Target, an ArnR1-like winged helix-turn-helix domain-containing protein from an unclassified Methanothrix: MVSNRYTKKIYVHILDACSNGAGKTQIVYECNLNFRAFESHMDNLIRAGLIRVETVDCRSHYFTTDKGREVLSRLNALIEMLSL

Starting minibinder: DEARLSDEQQAAADNFLLYFLLGIEEQLERLGGSIDPEAIRRVYLRTAEEIVEDPDGFLAKRASFSDEEIEEIGREAVRRIAEQQ

Here is the predicted structure of the unmutated complex.
Amino acid sequence: MVSNRYTKKIYVHILDACSNGAGKTQIVYECNLNFRAFESHMDNLIRAGLIRVETVDCRSHYFTTDKGREVLSRLNALIEMLSL
Amino acid sequence: DEARLSDEQQAAADNFLLYFLLGIEEQLERLGGSIDPEAIRRVYLRTAEEIVEDPDGFLAKRASFSDEEIEEIGREAVRRIAEQQ
Repeated sequence: MVSNRYTKKIYVHILDACSNGAGKTQIVYECNLNFRAFESHMDNLIRAGLIRVETVDCRSHYFTTDKGREVLSRLNALIEMLSL
Repeated sequence: DEARLSDEQQAAADNFLLYFLLGIEEQLERLGGSIDPEAIRRVYLRTAEEIVEDPDGFLAKRASFSDEEIEEIGREAVRRIAEQQ
């Protein structure tokens, strides 16, 4: 069987964690990421328009966009269908 | 997994598997047909294994995936699913 890491769907966890806004430390802790992985995943999600960033006082807050919430809903339905 | 991938390889693999799922969902909408969820699951997990087995070969093709590339990933996944039939 393939590793549970690939079945964890990290992108679902990140989109969920950022639904009401989340800072870097919160995302890293909740999604069990290291800082290199955090940067790479967030860059991908931001470029795809699924997460937006707001920086206040040199602190970044990440928010799942309307498009991101739509993707999250579709992914959850698909994950349930596939028993992932 | 036994953490054989670098952090950058892992992020790229996670990104590809995200686009794999989105591509499949898009193809299911367009085709309207019934597809065995277990067949989709097997192809998804097999793809994840292929990435782990040869990450440099797989990631040499990595780039930001366009909507066109997401569609192609979905079409290829559907072809592989049909091969299990």

The binder's first two helices face a largely helical target site, with hydrophobic residues such as Tyr6, Tyr11, Leu75 and Leu82 alongside polar His41 and Arg74. All structures and outcomes here are computed predictions about the interface, not measurements. Mutations are always in the binder, and each variant is compared with the baseline, the best design so far.

## Variant 1

Q: Asp14, in helix 1, touches target Ile10 and hydrogen-bonds to His41. What does p.Asp14Leu do?

A: Predicted affinity falls sharply, and no reliable binding pose emerges. Leucine probably fits poorly beside the polar histidine.

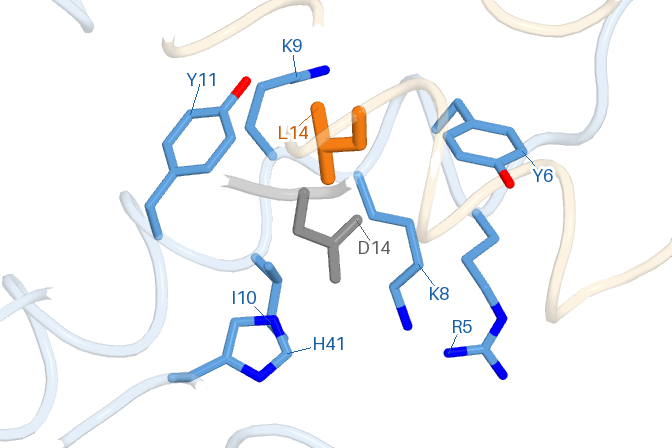
p.Asp14Leu overlaid on the baseline pose near target Ile10 and His41, with the old side chain gray, the new one orange and target residues blue. Throughout, dashed lines are the polar contacts of just the one model drawn; the discussion ignores those that don't recur across predictions.

## Variant 2

Q: In helix 1, Leu18 contacts target Tyr11 and Leu75, while Leu21 contacts Leu75 and Leu78. How does p.Leu18Pro + p.Leu21Phe fare?

A: The calculation strongly disfavors it and cannot place the binder confidently. Proline may disrupt the helix, though phenylalanine could contribute.

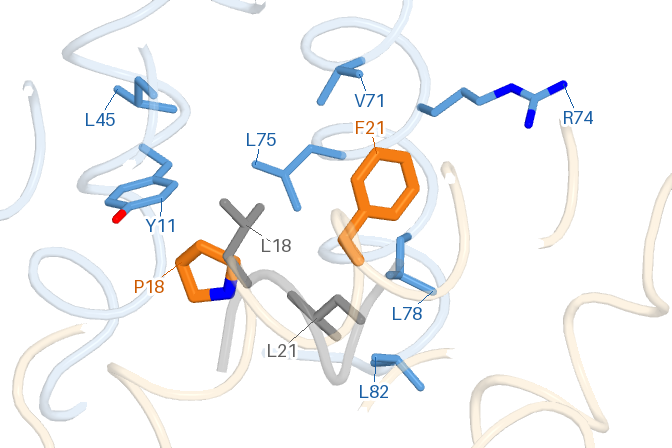
p.Leu18Pro + p.Leu21Phe near target Tyr11, Leu75 and Leu78.

## Variant 3

Q: Along from Leu21, Glu25 forms a salt bridge with target Arg74. What follows from p.Leu21Tyr + p.Glu25Pro?

A: Predicted affinity drops steeply, leaving the pose uncertain. Either another helical proline or crowding by tyrosine could be responsible.

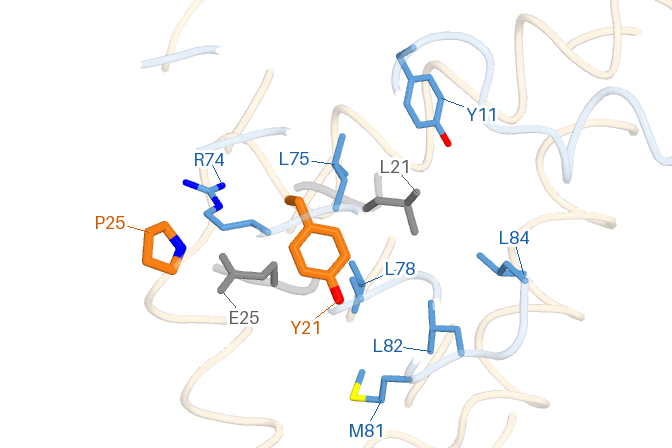
p.Leu21Tyr + p.Glu25Pro overlaid on the baseline pose near target Arg74, Leu75 and Leu78.

## Variant 4

Q: Tyr44, in helix 2, hydrogen-bonds to the backbone of target Tyr6 and rests against Leu84. What about p.Tyr44Gln?

A: It is heavily disfavored by the calculation, with no dependable pose. Glutamine likely lacks the ring's reach and packing surface.

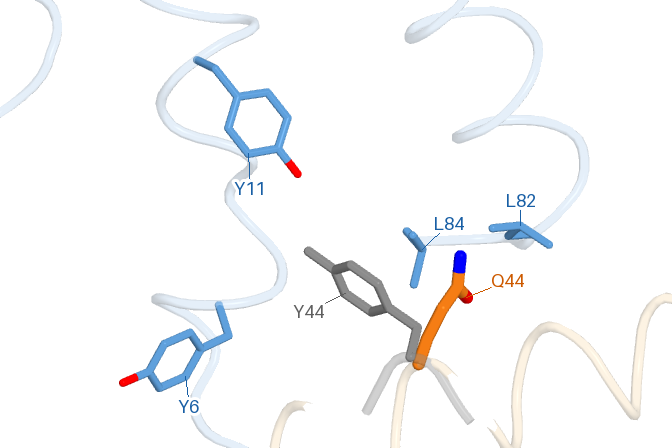
p.Tyr44Gln overlaid on the baseline pose near target Tyr6 and Leu84.

## Variant 5

Q: Ala11 lies against target Ser40 and His41, a helical turn from Asp14. How does p.Ala11Glu + p.Asp14Glu compare?

A: Predicted affinity falls a long way, and no convincing pose appears. Two long acidic side chains may be hard to accommodate here, but their effects cannot be separated.

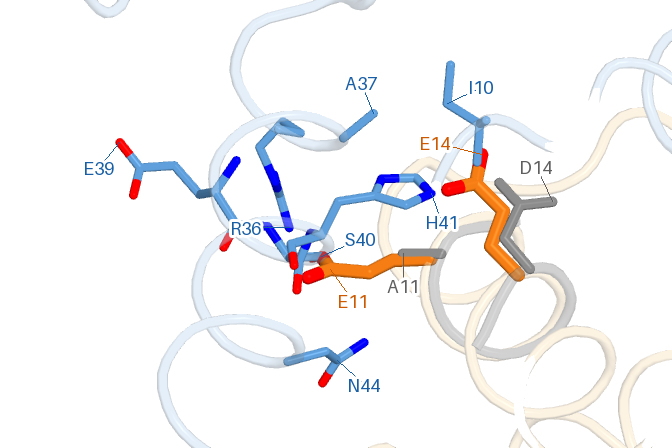
p.Ala11Glu + p.Asp14Glu overlaid on the baseline pose near target Ile10, Ser40 and His41.

## Variant 6

Q: Leu18 meets target Tyr11 and Leu75, and Val52, in helix 2, meets target Tyr6. What does p.Leu18Pro + p.Val52Ile do?

A: The calculation disfavors it, and the pose is unresolved. Proline, shared with variant 2, is a likelier cause than the conservative isoleucine.

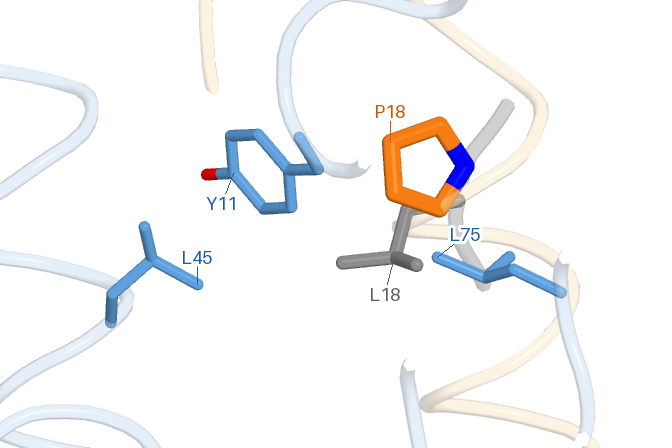
p.Leu18Pro near target Tyr11, Leu45 and Leu75.

## Variant 7

Q: In helix 1, Gln10 touches target Arg5, and Leu22 touches target Val71 and Leu75. What comes of p.Gln10Met + p.Leu22Ala?

A: Predicted affinity falls, with no trustworthy pose. Alanine probably leaves the hydrophobic patch underfilled, although methionine may also matter.

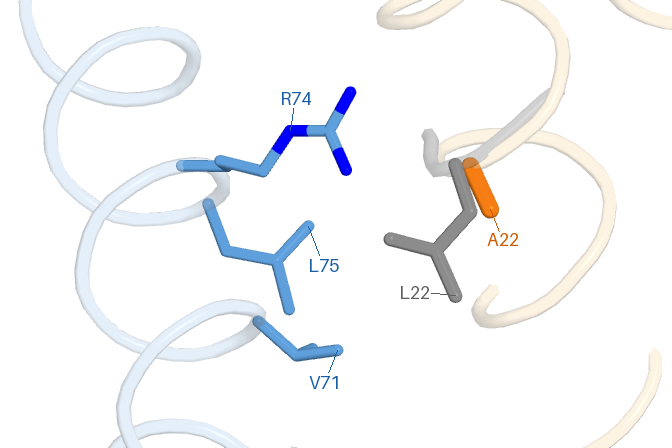
p.Leu22Ala near target Val71, Arg74 and Leu75.

## Variant 8

Q: Leu17, in helix 1, leans on target Tyr6. How does p.Leu17Gln fare?

A: Predicted affinity rises sharply, making this the new baseline. Gln17 hydrogen-bonds to the backbone of target Tyr6, plausibly satisfying a polar group that leucine cannot. Binder Glu2 also gains bonds to target Ser3 and Arg5, while contacts with Ser40 and Asn44 recede.

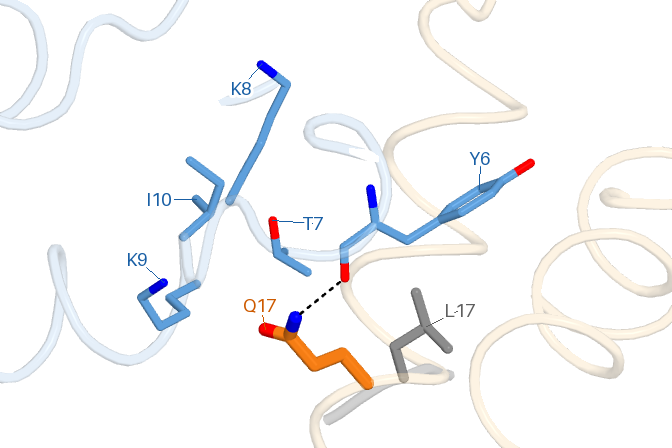
p.Leu17Gln beside target Tyr6, Thr7 and Lys8.

## Variant 9

Q: Glu2, in a loop, hydrogen-bonds to target Ser3 and pairs with Arg5; binder Leu45, in helix 2, contacts target Val2 and Tyr6. What about p.Glu2Asp + p.Leu45Met?

A: The calculation strongly disfavors the pair. The pose shifts, with Asp2 only grazing target Ser3 and Met45 grazing Val2 and Leu84. Aspartate's shorter reach and methionine's different shape may both cost contact.

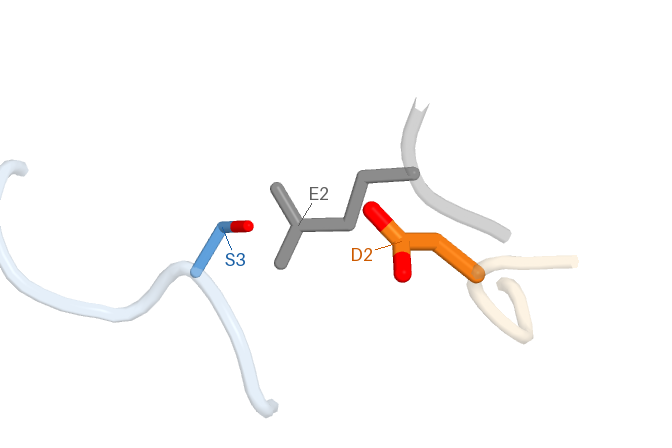
p.Glu2Asp near target Ser3, with the earlier binder overlaid on the new pose.

## Variant 10

Q: Ala48, in helix 2, sits against target Tyr6. What does p.Ala48Leu do?

A: There is a large fall in predicted affinity. Leu48 still touches target Tyr6, but binder Leu45 and Glu49 lose that contact, suggesting that the extra bulk holds them away.

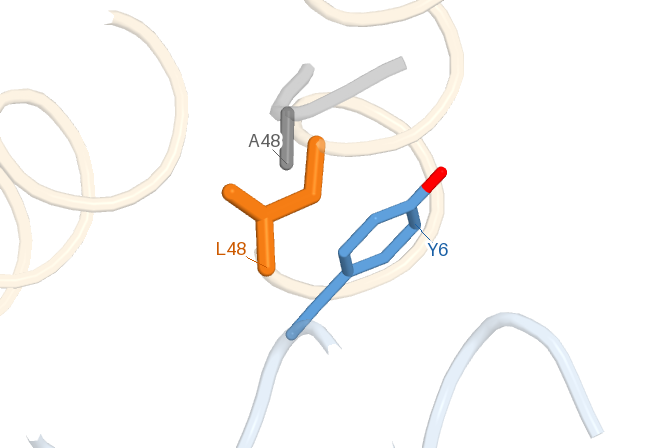
p.Ala48Leu against target Tyr6.

## Variant 11

Q: Leu18 contacts target Tyr11 and Leu75, while Glu25 contacts target Leu78 and pairs with Arg74. How does p.Leu18Phe + p.Glu25Leu compare?

A: It is favored by the calculation and becomes the baseline. Phe18 additionally reaches target Leu45 and Leu50, Leu25 lies against Arg74, Leu75 and Leu78, and binder Glu29 takes over the salt bridge. Fuller hydrophobic packing probably helps, though neither mutation is tested alone.

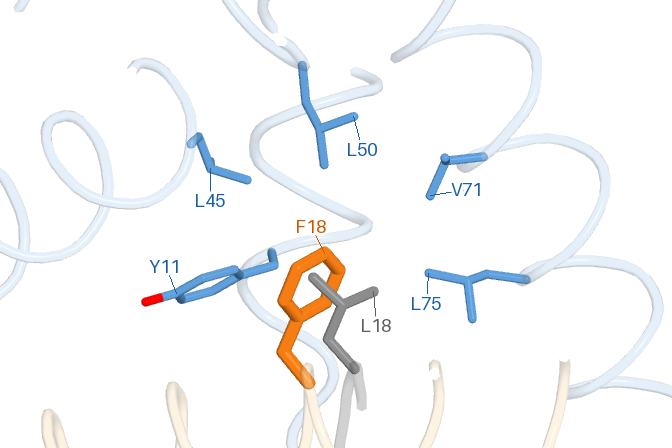
p.Leu18Phe among target Tyr11, Leu45, Leu50 and Leu75.

## Variant 12

Q: Asp14 still touches target Ile10 and hydrogen-bonds to His41. What follows from p.Asp14Ala?

A: Predicted affinity drops substantially. Ala14 only brushes target Ile10, Tyr11 and His41. Together with the leucine result, this suggests that both aspartate's size and its polarity suit the spot.

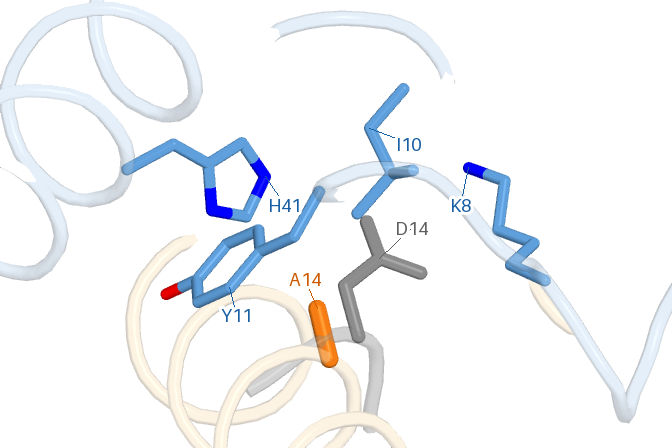
p.Asp14Ala near target Ile10, Tyr11 and His41.

## Variant 13

Q: In helix 1, Ala11 now makes only light contact with target Ala37 and His41, as does Asn15 with target Tyr11 and Asn44. What about p.Ala11Ile + p.Asn15Ala?

A: Predicted affinity rises, and both mutations join the baseline. Ile11 settles against target Arg36, Ala37 and His41, Ala15 remains marginal, and binder Tyr19 gains contact with Asn44. Better filling may explain the pair's gain. Asp14 loses its hydrogen bond to target His41, so that bond alone is unlikely to explain its value.

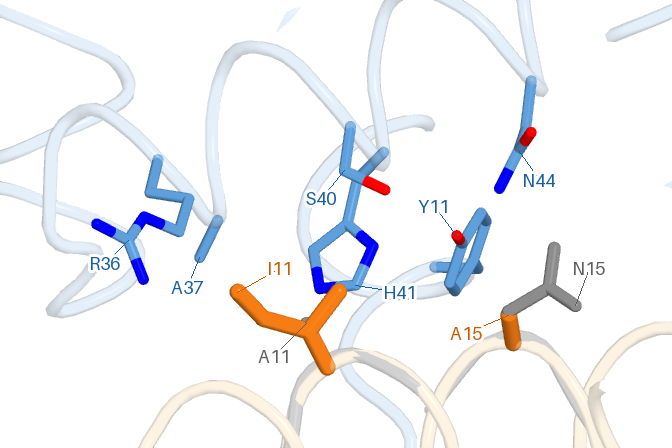
p.Ala11Ile + p.Asn15Ala near target Arg36, Ala37, His41 and Asn44.

## Variant 14

Q: Ala3, in the binder's opening loop, has no consistent target contact. How does p.Ala3Pro fare?

A: The calculation disfavors it by a wide margin. Pro3 makes no consistent contact either, so local contacts offer no explanation. The effect may be indirect, as binder Asp7 loses its hydrogen bond to target Asn34 and helix 2 loses some packing against Leu82 and Leu84.

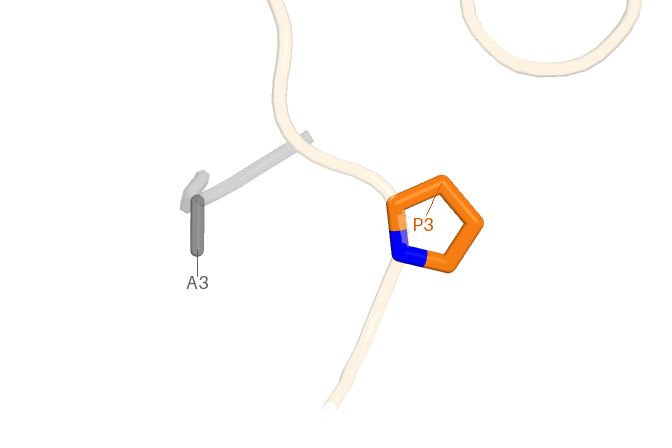
p.Ala3Pro, with the earlier binder overlaid on the new pose and no target residue close enough to draw.

## Variant 15

Q: Val52 has no lasting target contact in this baseline. What does p.Val52Glu do?

A: Predicted affinity is essentially unchanged, so the baseline stays. Glu52 forms a salt bridge with target Arg5, but the attraction may merely offset the cost of shedding water.

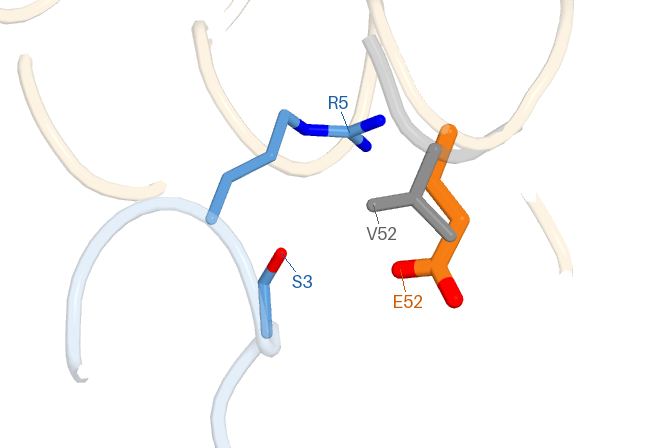
p.Val52Glu near target Ser3 and Arg5.

## Variant 16

Q: In helix 1, Gln10 skims target Lys8, and Tyr19 rests on target Asn44. What comes of p.Gln10Glu + p.Tyr19Phe?

A: Predicted affinity falls steeply, and no confident placement is found. The added charge or the missing hydroxyl could matter, but the contacts do not say which.

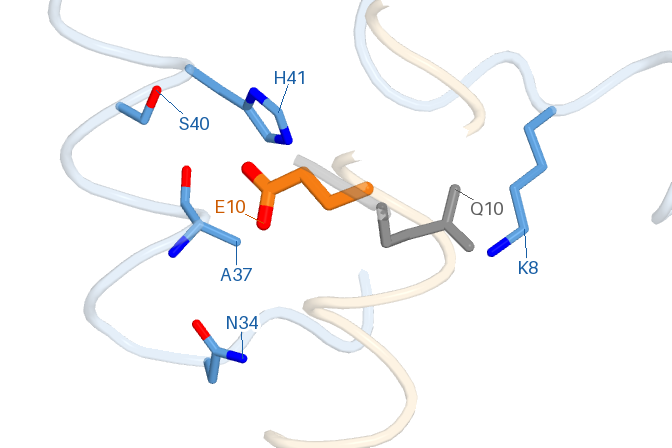
p.Gln10Glu overlaid on the baseline pose near target Lys8, Asn34 and His41.

## What the predictions favor

The best design is variant 13, with a confidently modelled interface and much higher predicted affinity than the start. It carries p.Ala11Ile + p.Asn15Ala + p.Leu17Gln + p.Leu18Phe + p.Glu25Leu.

Final sequence: DEARLSDEQQIAADAFQFYFLLGILEQLERLGGSIDPEAIRRVYLRTAEEIVEDPDGFLAKRASFSDEEIEEIGREAVRRIAEQQ

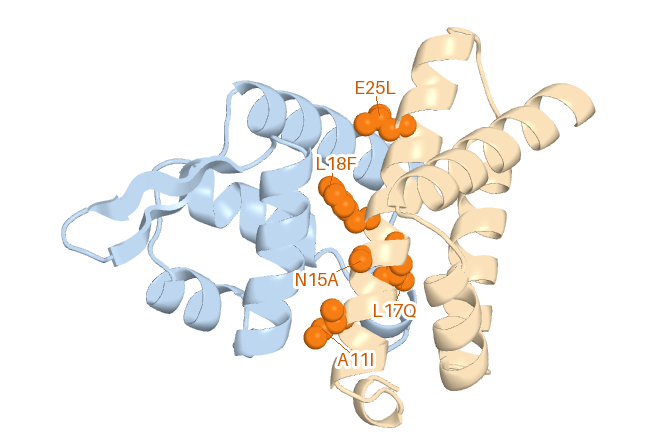
The final complex, with the target pale blue, the binder pale orange and side chains changed from the start as orange spheres.

The predictions favor a hydrophobic face on binder helix 1: Phe18 against target Tyr11, Leu45, Leu50 and Leu75, Leu22 and Leu25 against Leu75, and Ile11 beside Ala37 and His41. Support for these comes from paired mutations. Glu29 supplies the charge partner for target Arg74.

Single mutations favor polar side chains at binder positions 14 and 17: a short aspartate and a glutamine, although neither keeps a steady hydrogen bond in the final model. On helix 2, they favor tyrosine at 44 beside target Leu84 and a small alanine at 48 against target Tyr6.

The calculation argues against proline at binder position 3 and probably within helix 1, leucine or alanine at 14, glutamine at 44, and added bulk at 48. An extra salt bridge from position 52 brings no clear predicted benefit.